# Side-chain preferences of a minibinder against an Actinomyces SMI1/KNR4 family protein

The binder covers a broad surface of the target, made up of a β-sheet, the loops around it and a hydrophobic groove lined by helices. The exposed face of the sheet mixes serines with aromatic side chains, and the loops present prolines, several acidic residues and a prominent arginine. The 73-residue binder lays two helices across this surface, while its C-terminal strand pairs with target strands on both sides.

Target sequence: MDQDMDESIVKAWEFMQAIKPYDPTFHRWRETARTKAQAEANPNIETLDQLRQSVYASADPELPGAIRSFFSGDIDTDGSSLSIQLGMPSPDTHFISLHTGHALGARIDADEDFADWLIYTGARIINPTIGALRRDGEPLNPDPEPYDFGPGWKMFFHQDSPHWPQACALANKTMPVAEGAILTYGTPDTYTQTLNQWPRDNA

Starting binder sequence: GKVDFDEIERKIRERKRLLANKEAKSEEDERRIFNELKQLLDELQEGLMKPTFSGPPEEEFFGGYQILFLIIK

The two are predicted to dock like this:
Amino acid sequence: MDQDMDESIVKAWEFMQAIKPYDPTFHRWRETARTKAQAEANPNIETLDQLRQSVYASADPELPGAIRSFFSGDIDTDGSSLSIQLGMPSPDTHFISLHTGHALGARIDADEDFADWLIYTGARIINPTIGALRRDGEPLNPDPEPYDFGPGWKMFFHQDSPHWPQACALANKTMPVAEGAILTYGTPDTYTQTLNQWPRDNA
Amino acid sequence: GKVDFDEIERKIRERKRLLANKEAKSEEDERRIFNELKQLLDELQEGLMKPTFSGPPEEEFFGGYQILFLIIK
């Protein structure tokens, strides 16, 4: 595990702290497991060092990267899932992703200011290459380049992205943050249609 | 209730190996393999969440939103 991976774990930890006001379940995170009994037995992640140990323990001695996921709140509740996926090869890529429970998702769907603050919080702390906030069930990757993931109602782009002019032209709202901006595309019901206008041919 | 975790993890390891060892047949093939890896990671995460959720049979865990951040080095 190198310094880039550790830096990403620190970013994930800071993100986990910063999002606590958004959902009461975010005060408790435990490793996921293949069985309910094991998930229930797993300890709460209460410190950065506990997060590090959890993620580093997932590393394969023969293959790059580390992958660990966590669930929020109590067993049998409407909690969320956080995934930390580091060092995915070709290119060397780190993912930090949150999949919300139904109630939190419904709030995002109904309250644009809440949705804005949630993705803004992540973008500011993580300073990513690309970010997205979208409804579950959207294809991650129907046709885009490996570094362009599928449509999002709200997307983060770096200001130097080769896609910047088109990304901005289609957006109806811009929120500068970090080294780029969060760009909004219509509504939860329409953003896919808006982004279908994006040219798919790079030749 | 039949998530085959061993198979999902085997598929993940295979794609990681192909990409890390530069065994893809072309840049287009490399992009496809990376995208399959991303989809498999989502399947694993979903499968691992099923034990923590025991709502009505018609409810899906993935009924909310995804917020994803990607860091490319």
């Amino acid at each position: 595990m190198d310094q880039d991976m550790d830096e990403s774990i620190v970013k994930a930890w800071e993100f986990m702290q910063a999002i606590k006001p958004y959902d009461p379940t975010f005060h408790r995170w435990r490793e996921t497991a293949r069985t309910k009994a094991q998930a229930e037995a797993n300890p709460n992640i209460e410190t950065l060092d506990q997060l590090r140990q959890s993620v580093y323990a997932s590393a394969d001695p023969e293959l790059p990267g580390a992958i660990r996921s966590f669930f929020s709140g109590d067993i049998d509740t409407d909690g969320s899932s956080l995934s930390i996926q580091l060092g995915m090869p070709s290119p060397d890529t780190h993912f930090i992703s949150l999949h919300t429970g139904h109630a939190l998702g419904a709030r995002i769907d109904a309250d644009e200011d809440f949705a804005d603050w949630l993705i803004y919080t992540g973008a500011r702390i993580i300073n990513p290459t690309i970010g997205a906030l979208r409804r579950d069930g959207e294809p991650l990757n129907p046709d885009p380049e490996p570094y362009d993931f599928g449509p999002g109602w709200k997307m983060f782009f770096h200001q130097d992205s080769p896609h910047w002019p088109q990304a901005c032209a289609l957006a109806n709202k811009t929120m500068p943050v970090a080294e780029g901006a969060i760009l909004t595309y219509g509504t939860p019901d329409t953003y896919t249609q808006t982004l279908n206008q994006w040219p798919r041919d790079n030749a | 209730g039949k998530v085959d975790f061993d198979e999902i993890e085997r598929k993940i390891r295979e794609r990681k190996r192909l990409l890390a060892n530069k065994e893809a047949k072309s840049e287009e093939d490399e992009r496809r393999i990376f995208n399959e890896l991303k989809q498999l990671l989502d399947e694993l995460q979903e499968g691992l969440m099923k034990p923590t959720f025991s709502g009505p049979p018609e409810e899906e865990f993935f009924g909310g939103y995804q917020i994803l951040f990607l860091i490319i080095k």

All structures are predictions, and designs are ranked by a computational score, not by experiment. Each variant was made from the best design at that point and compared with it. Target residues are labeled as such, and all others belong to the binder.

## The helices beside target R34

R13Y in the first helix, combined with L48Q in the second, ranked worse. Y13 still packed on target L63, but the arginine's salt bridge to target D60 gave way to a hydrogen bond with target E62. L48 had rested against target T32, A33 and R34, whereas the more polar glutamine engaged only T32. Either the lost charge pair or the reduced packing could account for the drop.

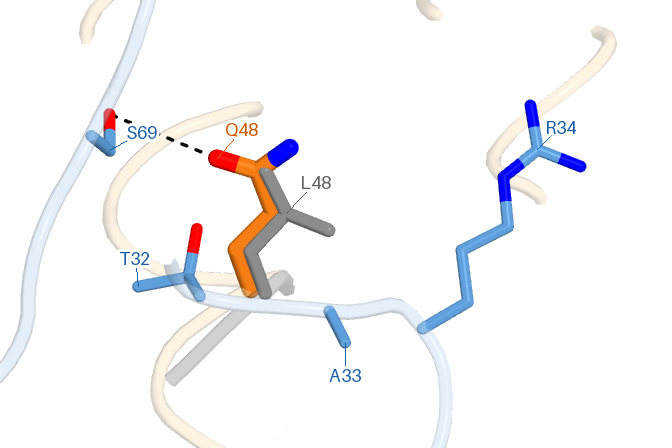
L48Q beside target T32, A33, R34 and S69; in all close-ups the old side chain is gray, the new one orange and the target's residues blue. These views use one predicted model apiece and draw its polar contacts as dashes; the text counts only contacts that most of the models share.

F5D, near the start of the first helix, ranked far worse. The phenylalanine had packed on target R34, and the aspartate barely reached it despite carrying the opposite charge. Farther along the helix, K16 lost its hydrogen bond to the backbone of target P64. An aromatic ring offers an arginine a broad face to lie against, which a short carboxylate apparently cannot replace here.

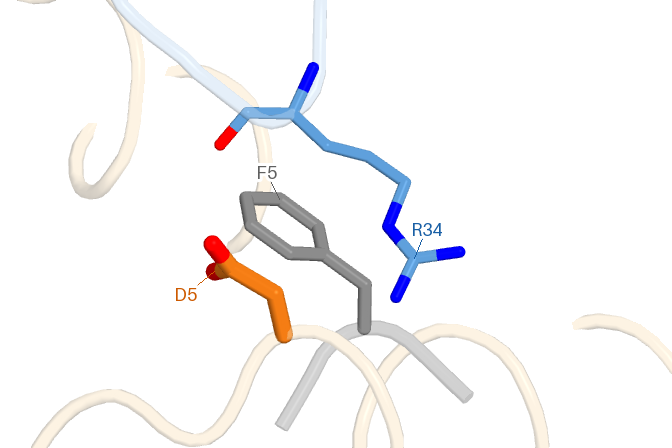
F5D with target R34.

## The strand and second helix on the target sheet

L70E, in the binder strand, ranked better and became the running best. Glutamate preserved the backbone hydrogen bonds to target T129 and I130 and the packing on target T93, F95 and F149, and it added packing on I130. Elsewhere, K16 and F34 came against target M88, and Q66 formed a hydrogen bond with target S97. The glutamate's methylene groups seem able to stand in for leucine. It formed no salt bridge, so the improvement may reflect these small, scattered adjustments.

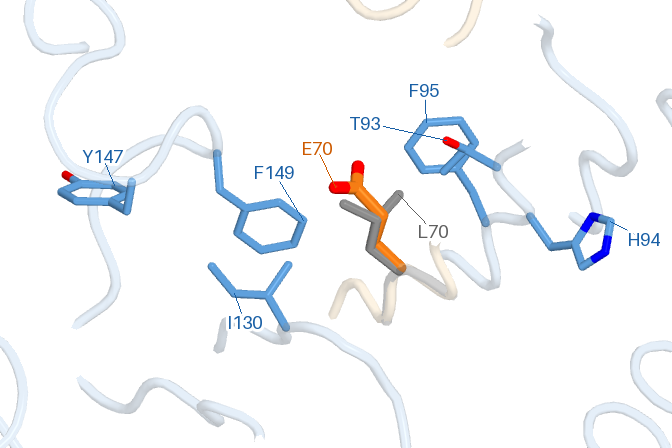
L70E among target T93, H94, F95, I130, Y147 and F149.

K38E, in the second helix, ranked far worse. Both side chains packed on target F95, but only lysine could donate a hydrogen bond to the backbone of target D148. Neighboring F34 and L37 also lost packing, on target T93 and M88 respectively. The likely cost is the removal of that donor, compounded by placing a negative charge near an acidic target loop.

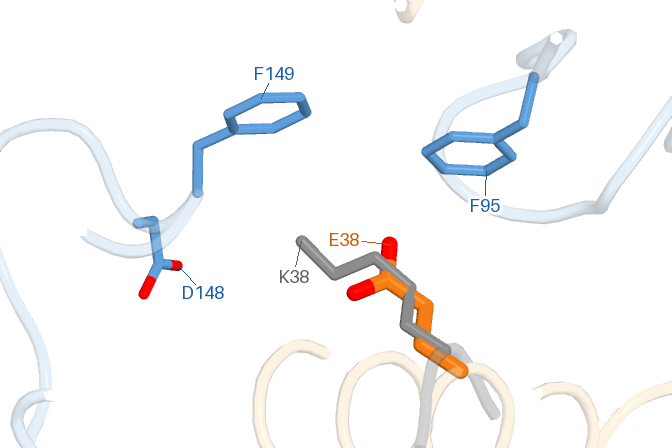
K38E with target F95, D148 and F149.

L48Y with M49R, both late in the second helix, ranked about the same and was not retained. Tyrosine covered the same stretch as leucine, target T32 to R34. Arginine gave up the methionine's packing on target F71 and S80, but reached target H99, hydrogen-bonded to the backbone of target T100 and formed a salt bridge with target D136. The new polar contacts may simply have balanced the lost packing, although the two edits cannot be separated.

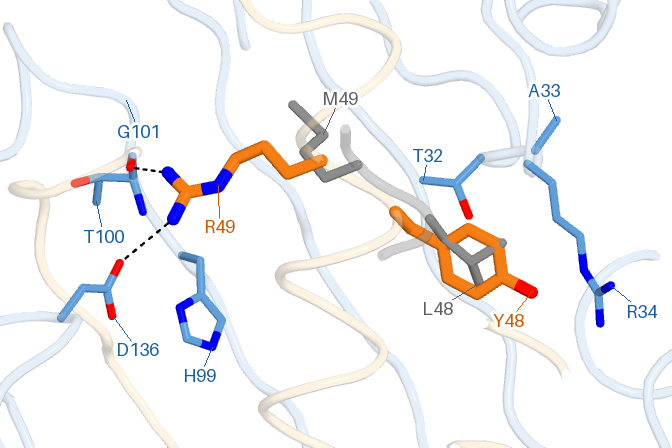
M49R and L48Y with target T32, A33, R34, H99, T100, G101 and D136.

## The first helix, its adjoining loop and the paired strand

E9N in the first helix, with K22R in the following loop, ranked far worse. E9 had formed a salt bridge with target R34, and the shorter, neutral asparagine made no steady contact. K22 had only grazed target S90, and R22 found no lasting partner. R13 and R17 also came away from target L63. The broken salt bridge is the more obvious explanation, but E9N was not tested alone.

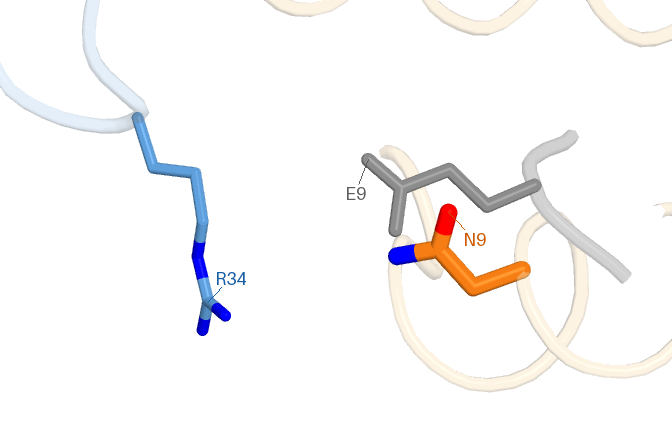
E9N with target R34.

E70W, in the strand, ranked far worse. The backbone pairing survived, and the indole packed on target F95, I130 and F149 while trading target T93 for G131. In the first helix, K16 and L19 lost their packing on target P89, and R17 left target L63. Since both leucine and glutamate fit at position 70, tryptophan is probably too bulky to be accommodated without shifting the helices.

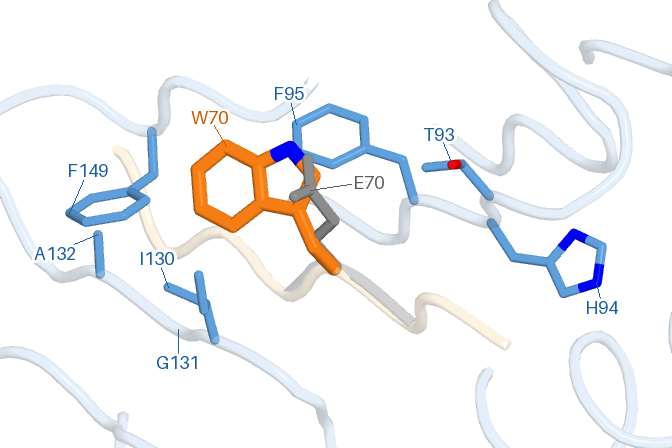
E70W among target T93, H94, F95, I130, G131, A132 and F149.

Y65Q, at the start of the strand, ranked about the same, leaving the running best unchanged. Glutamine lost the ring's packing on target D109, L133, R134 and W153. However, it kept the backbone pairing with target T100 and the hydrogen bond to target D109, and added one to the backbone of target G105. This suggests that a polar side chain of sufficient reach can compensate for the missing ring.

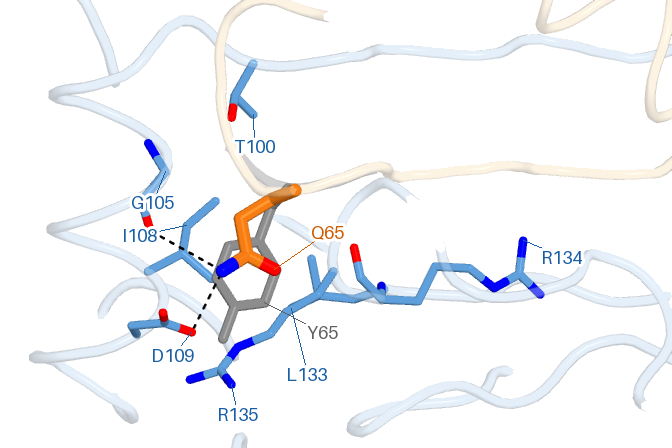
Y65Q with target T100, G105, I108, D109, L133, R134 and R135.

K16T, in the first helix, ranked far worse. Lysine had stretched along target L63, M88 and P89 and hydrogen-bonded to the backbone of target P64. Threonine packed on target L63, P64 and P89, but made neither that bond nor the M88 contact. The site appears to need a long side chain ending in a donor, and β-branched threonine is also less suited to a helix.

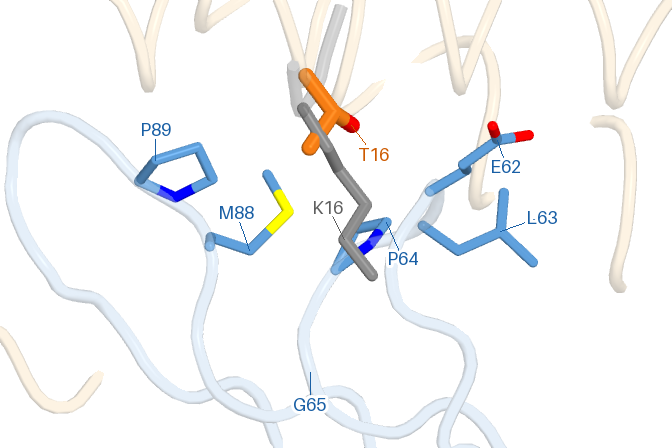
K16T with target E62, L63, P64, G65, M88 and P89.

L19F in the first helix, with Y65F in the strand, ranked worse. F19 touched target P89 and S90 as leucine had, but K16 and A20 lost their packing on P89, and A20 also left target P64. Lacking the hydroxyl, F65 could not hydrogen-bond to target D109, and it no longer touched target W153. Crowding at position 19 is a plausible cause, as is loss of the bond that tyrosine and glutamine both made at position 65.

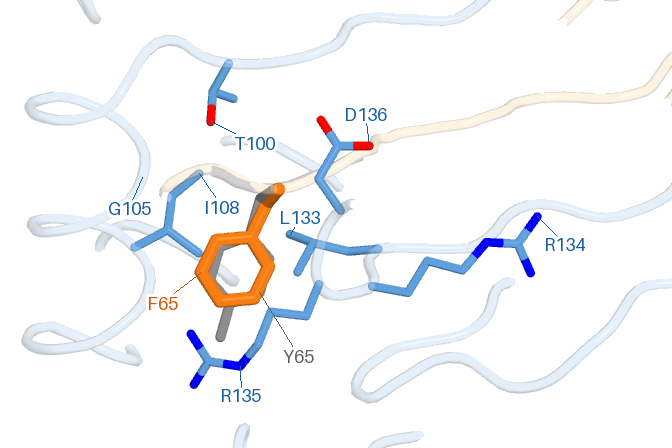
Y65F with target T100, G105, I108, L133, R134, R135 and D136.

K22E, in the loop between the helices, ranked worse. Lysine barely touched target S90, and glutamate had no steady contact, so the local contacts do not explain the result. An added negative charge may be unfavorable at longer range against this acidic target.

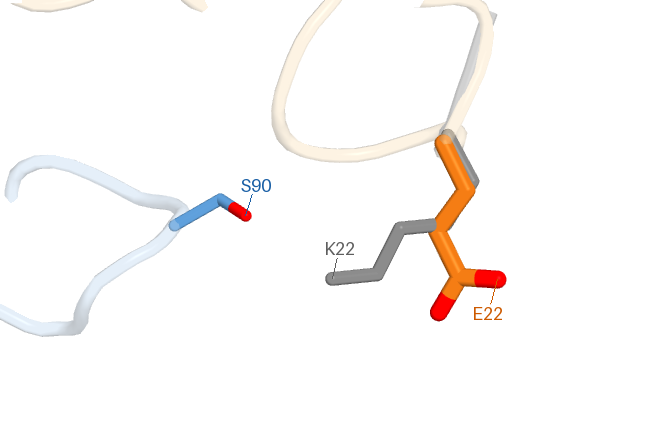
K22E with target S90.

## The loops and the margins of the sheet

P51V near the end of the second helix, with P56L in the loop beyond it, ranked better and became the running best. Valine kept the proline's contact with target T35 but not with target K36. P56 had made no steady contact, whereas leucine packed on target D76 and T77. Q45 also gained hydrogen bonds to target S97, while L48 and M49 lost some packing. Removing a proline from a helix and extending the loop's reach could each help, and neither edit was isolated.

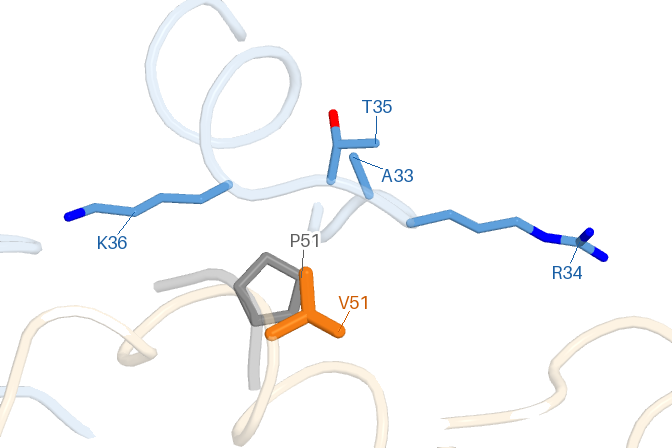
P51V beside target A33, R34, T35 and K36.

L56F in that loop, with Q66R in the strand, ranked worse. Phenylalanine lost the leucine's packing and only brushed target T77 and H102. R66 maintained the backbone pairing with target R134, but lost the hydrogen bonds to target S97 and D136 and brought its positive charge close to that of R134. Charge repulsion and a poorer loop fit may both have contributed.

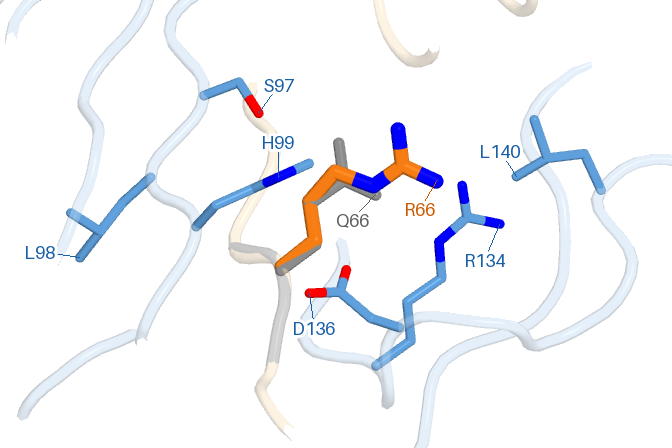
Q66R with target S97, L98, H99, R134, D136 and L140.

I71S, toward the end of the strand, ranked about the same and was not carried forward. Serine held the backbone hydrogen bond to target H94 but lost all of the isoleucine's packing on target H94, I126 and P128. The main chain therefore seems to matter more than the side chain at this position.

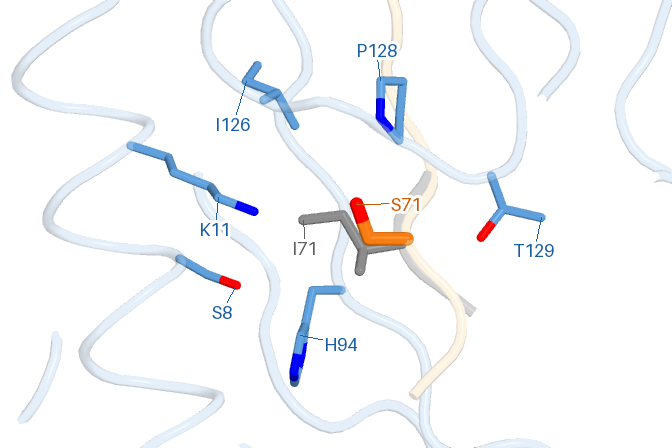
I71S with target S8, K11, H94, I126, P128 and T129.

L19H, late in the first helix, ranked far worse. Leucine had packed on target P89 and S90, and histidine retained only S90. K16 and A20 lost the same contacts with target P89 and P64 as in the variant carrying F19. This recurrence suggests that a ring at position 19 unseats the end of the helix, whereas leucine fits the nonpolar proline surface.

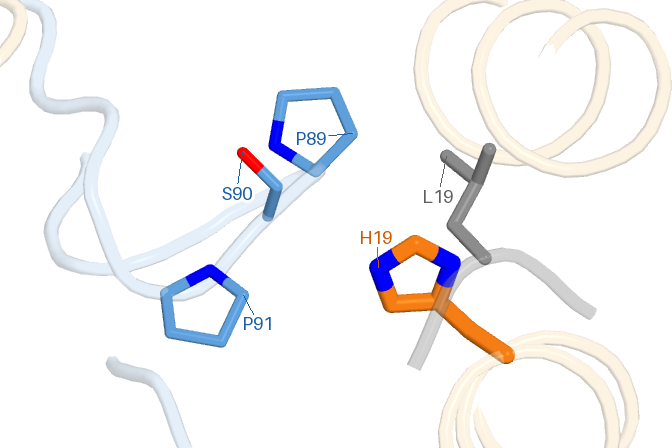
L19H beside target P89, S90 and P91.

Q45D with F53N, both in the second helix, ranked about the same and did not displace the running best. Q45 had hydrogen-bonded to target S81 and S97 and packed on target S83, S97 and H99, while the shorter aspartate bonded only to S81 and S83. Asparagine exchanged the phenylalanine's packing on target F71, I75 and G79 for hydrogen bonds to the backbone of target D76 and T77. These serines and exposed backbone groups appear to offer alternative polar partners, though opposing effects of the two edits cannot be excluded.

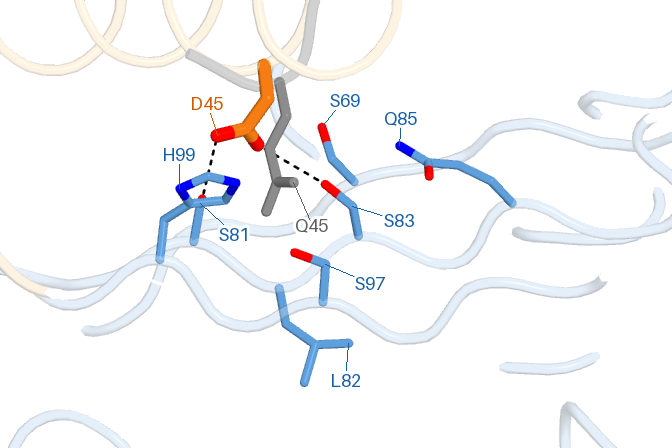
Q45D with target S69, S81, L82, S83, Q85, S97 and H99.

## The whole interface

The best design overall carries P51V, P56L and L70E. It ranked far better than the starting design, and its interface is predicted with confidence.

Final binder sequence: GKVDFDEIERKIRERKRLLANKEAKSEEDERRIFNELKQLLDELQEGLMKVTFSGLPEEEFFGGYQILFEIIK

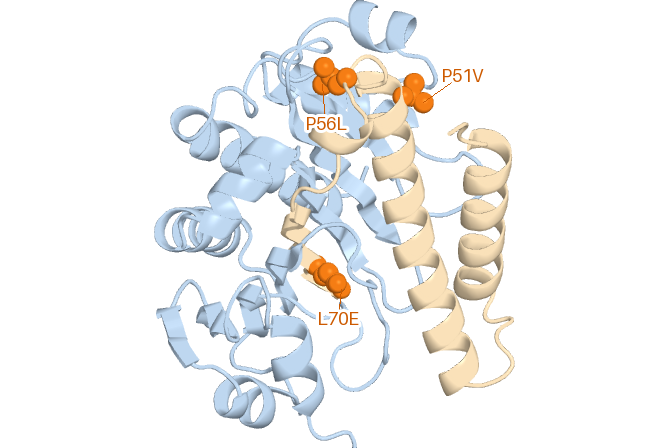
The final complex, with the target in pale blue, the binder in pale orange and the side chains that differ from the start as orange spheres.

The predictions favor a binder whose strand, from Y65 to I72, pairs with the target on both sides. I67 packs on target L98, L118 and L133, and F69 sits among target F15, I119 and I126, although neither was varied. Position 65 accepts tyrosine or glutamine, both of which hydrogen-bond to target D109. Position 70 ranks best with glutamate and poorly with tryptophan, while position 71 tolerates serine. A neutral polar residue at position 66 appears preferable to a positive charge beside target R134.

The first helix was the least tolerant region. Its favored arrangement places aromatic F5 and acidic D6 and E9 around target R34, with basic R13 facing target D60 and E62. It also calls for a long hydrogen-bond donor at position 16 and an aliphatic side chain at position 19, against target P89.

On the second helix, the unvaried F34 and L41 cover target M88 and F95, and lysine is favored at position 38 beside target D148. The later turns accept more varied chemistry, and V51 with L56 is preferred to the two prolines. The changes to avoid are shortening the side chains at positions 5 and 16, placing rings at positions 19 and 70, and replacing K22 or K38 with glutamate.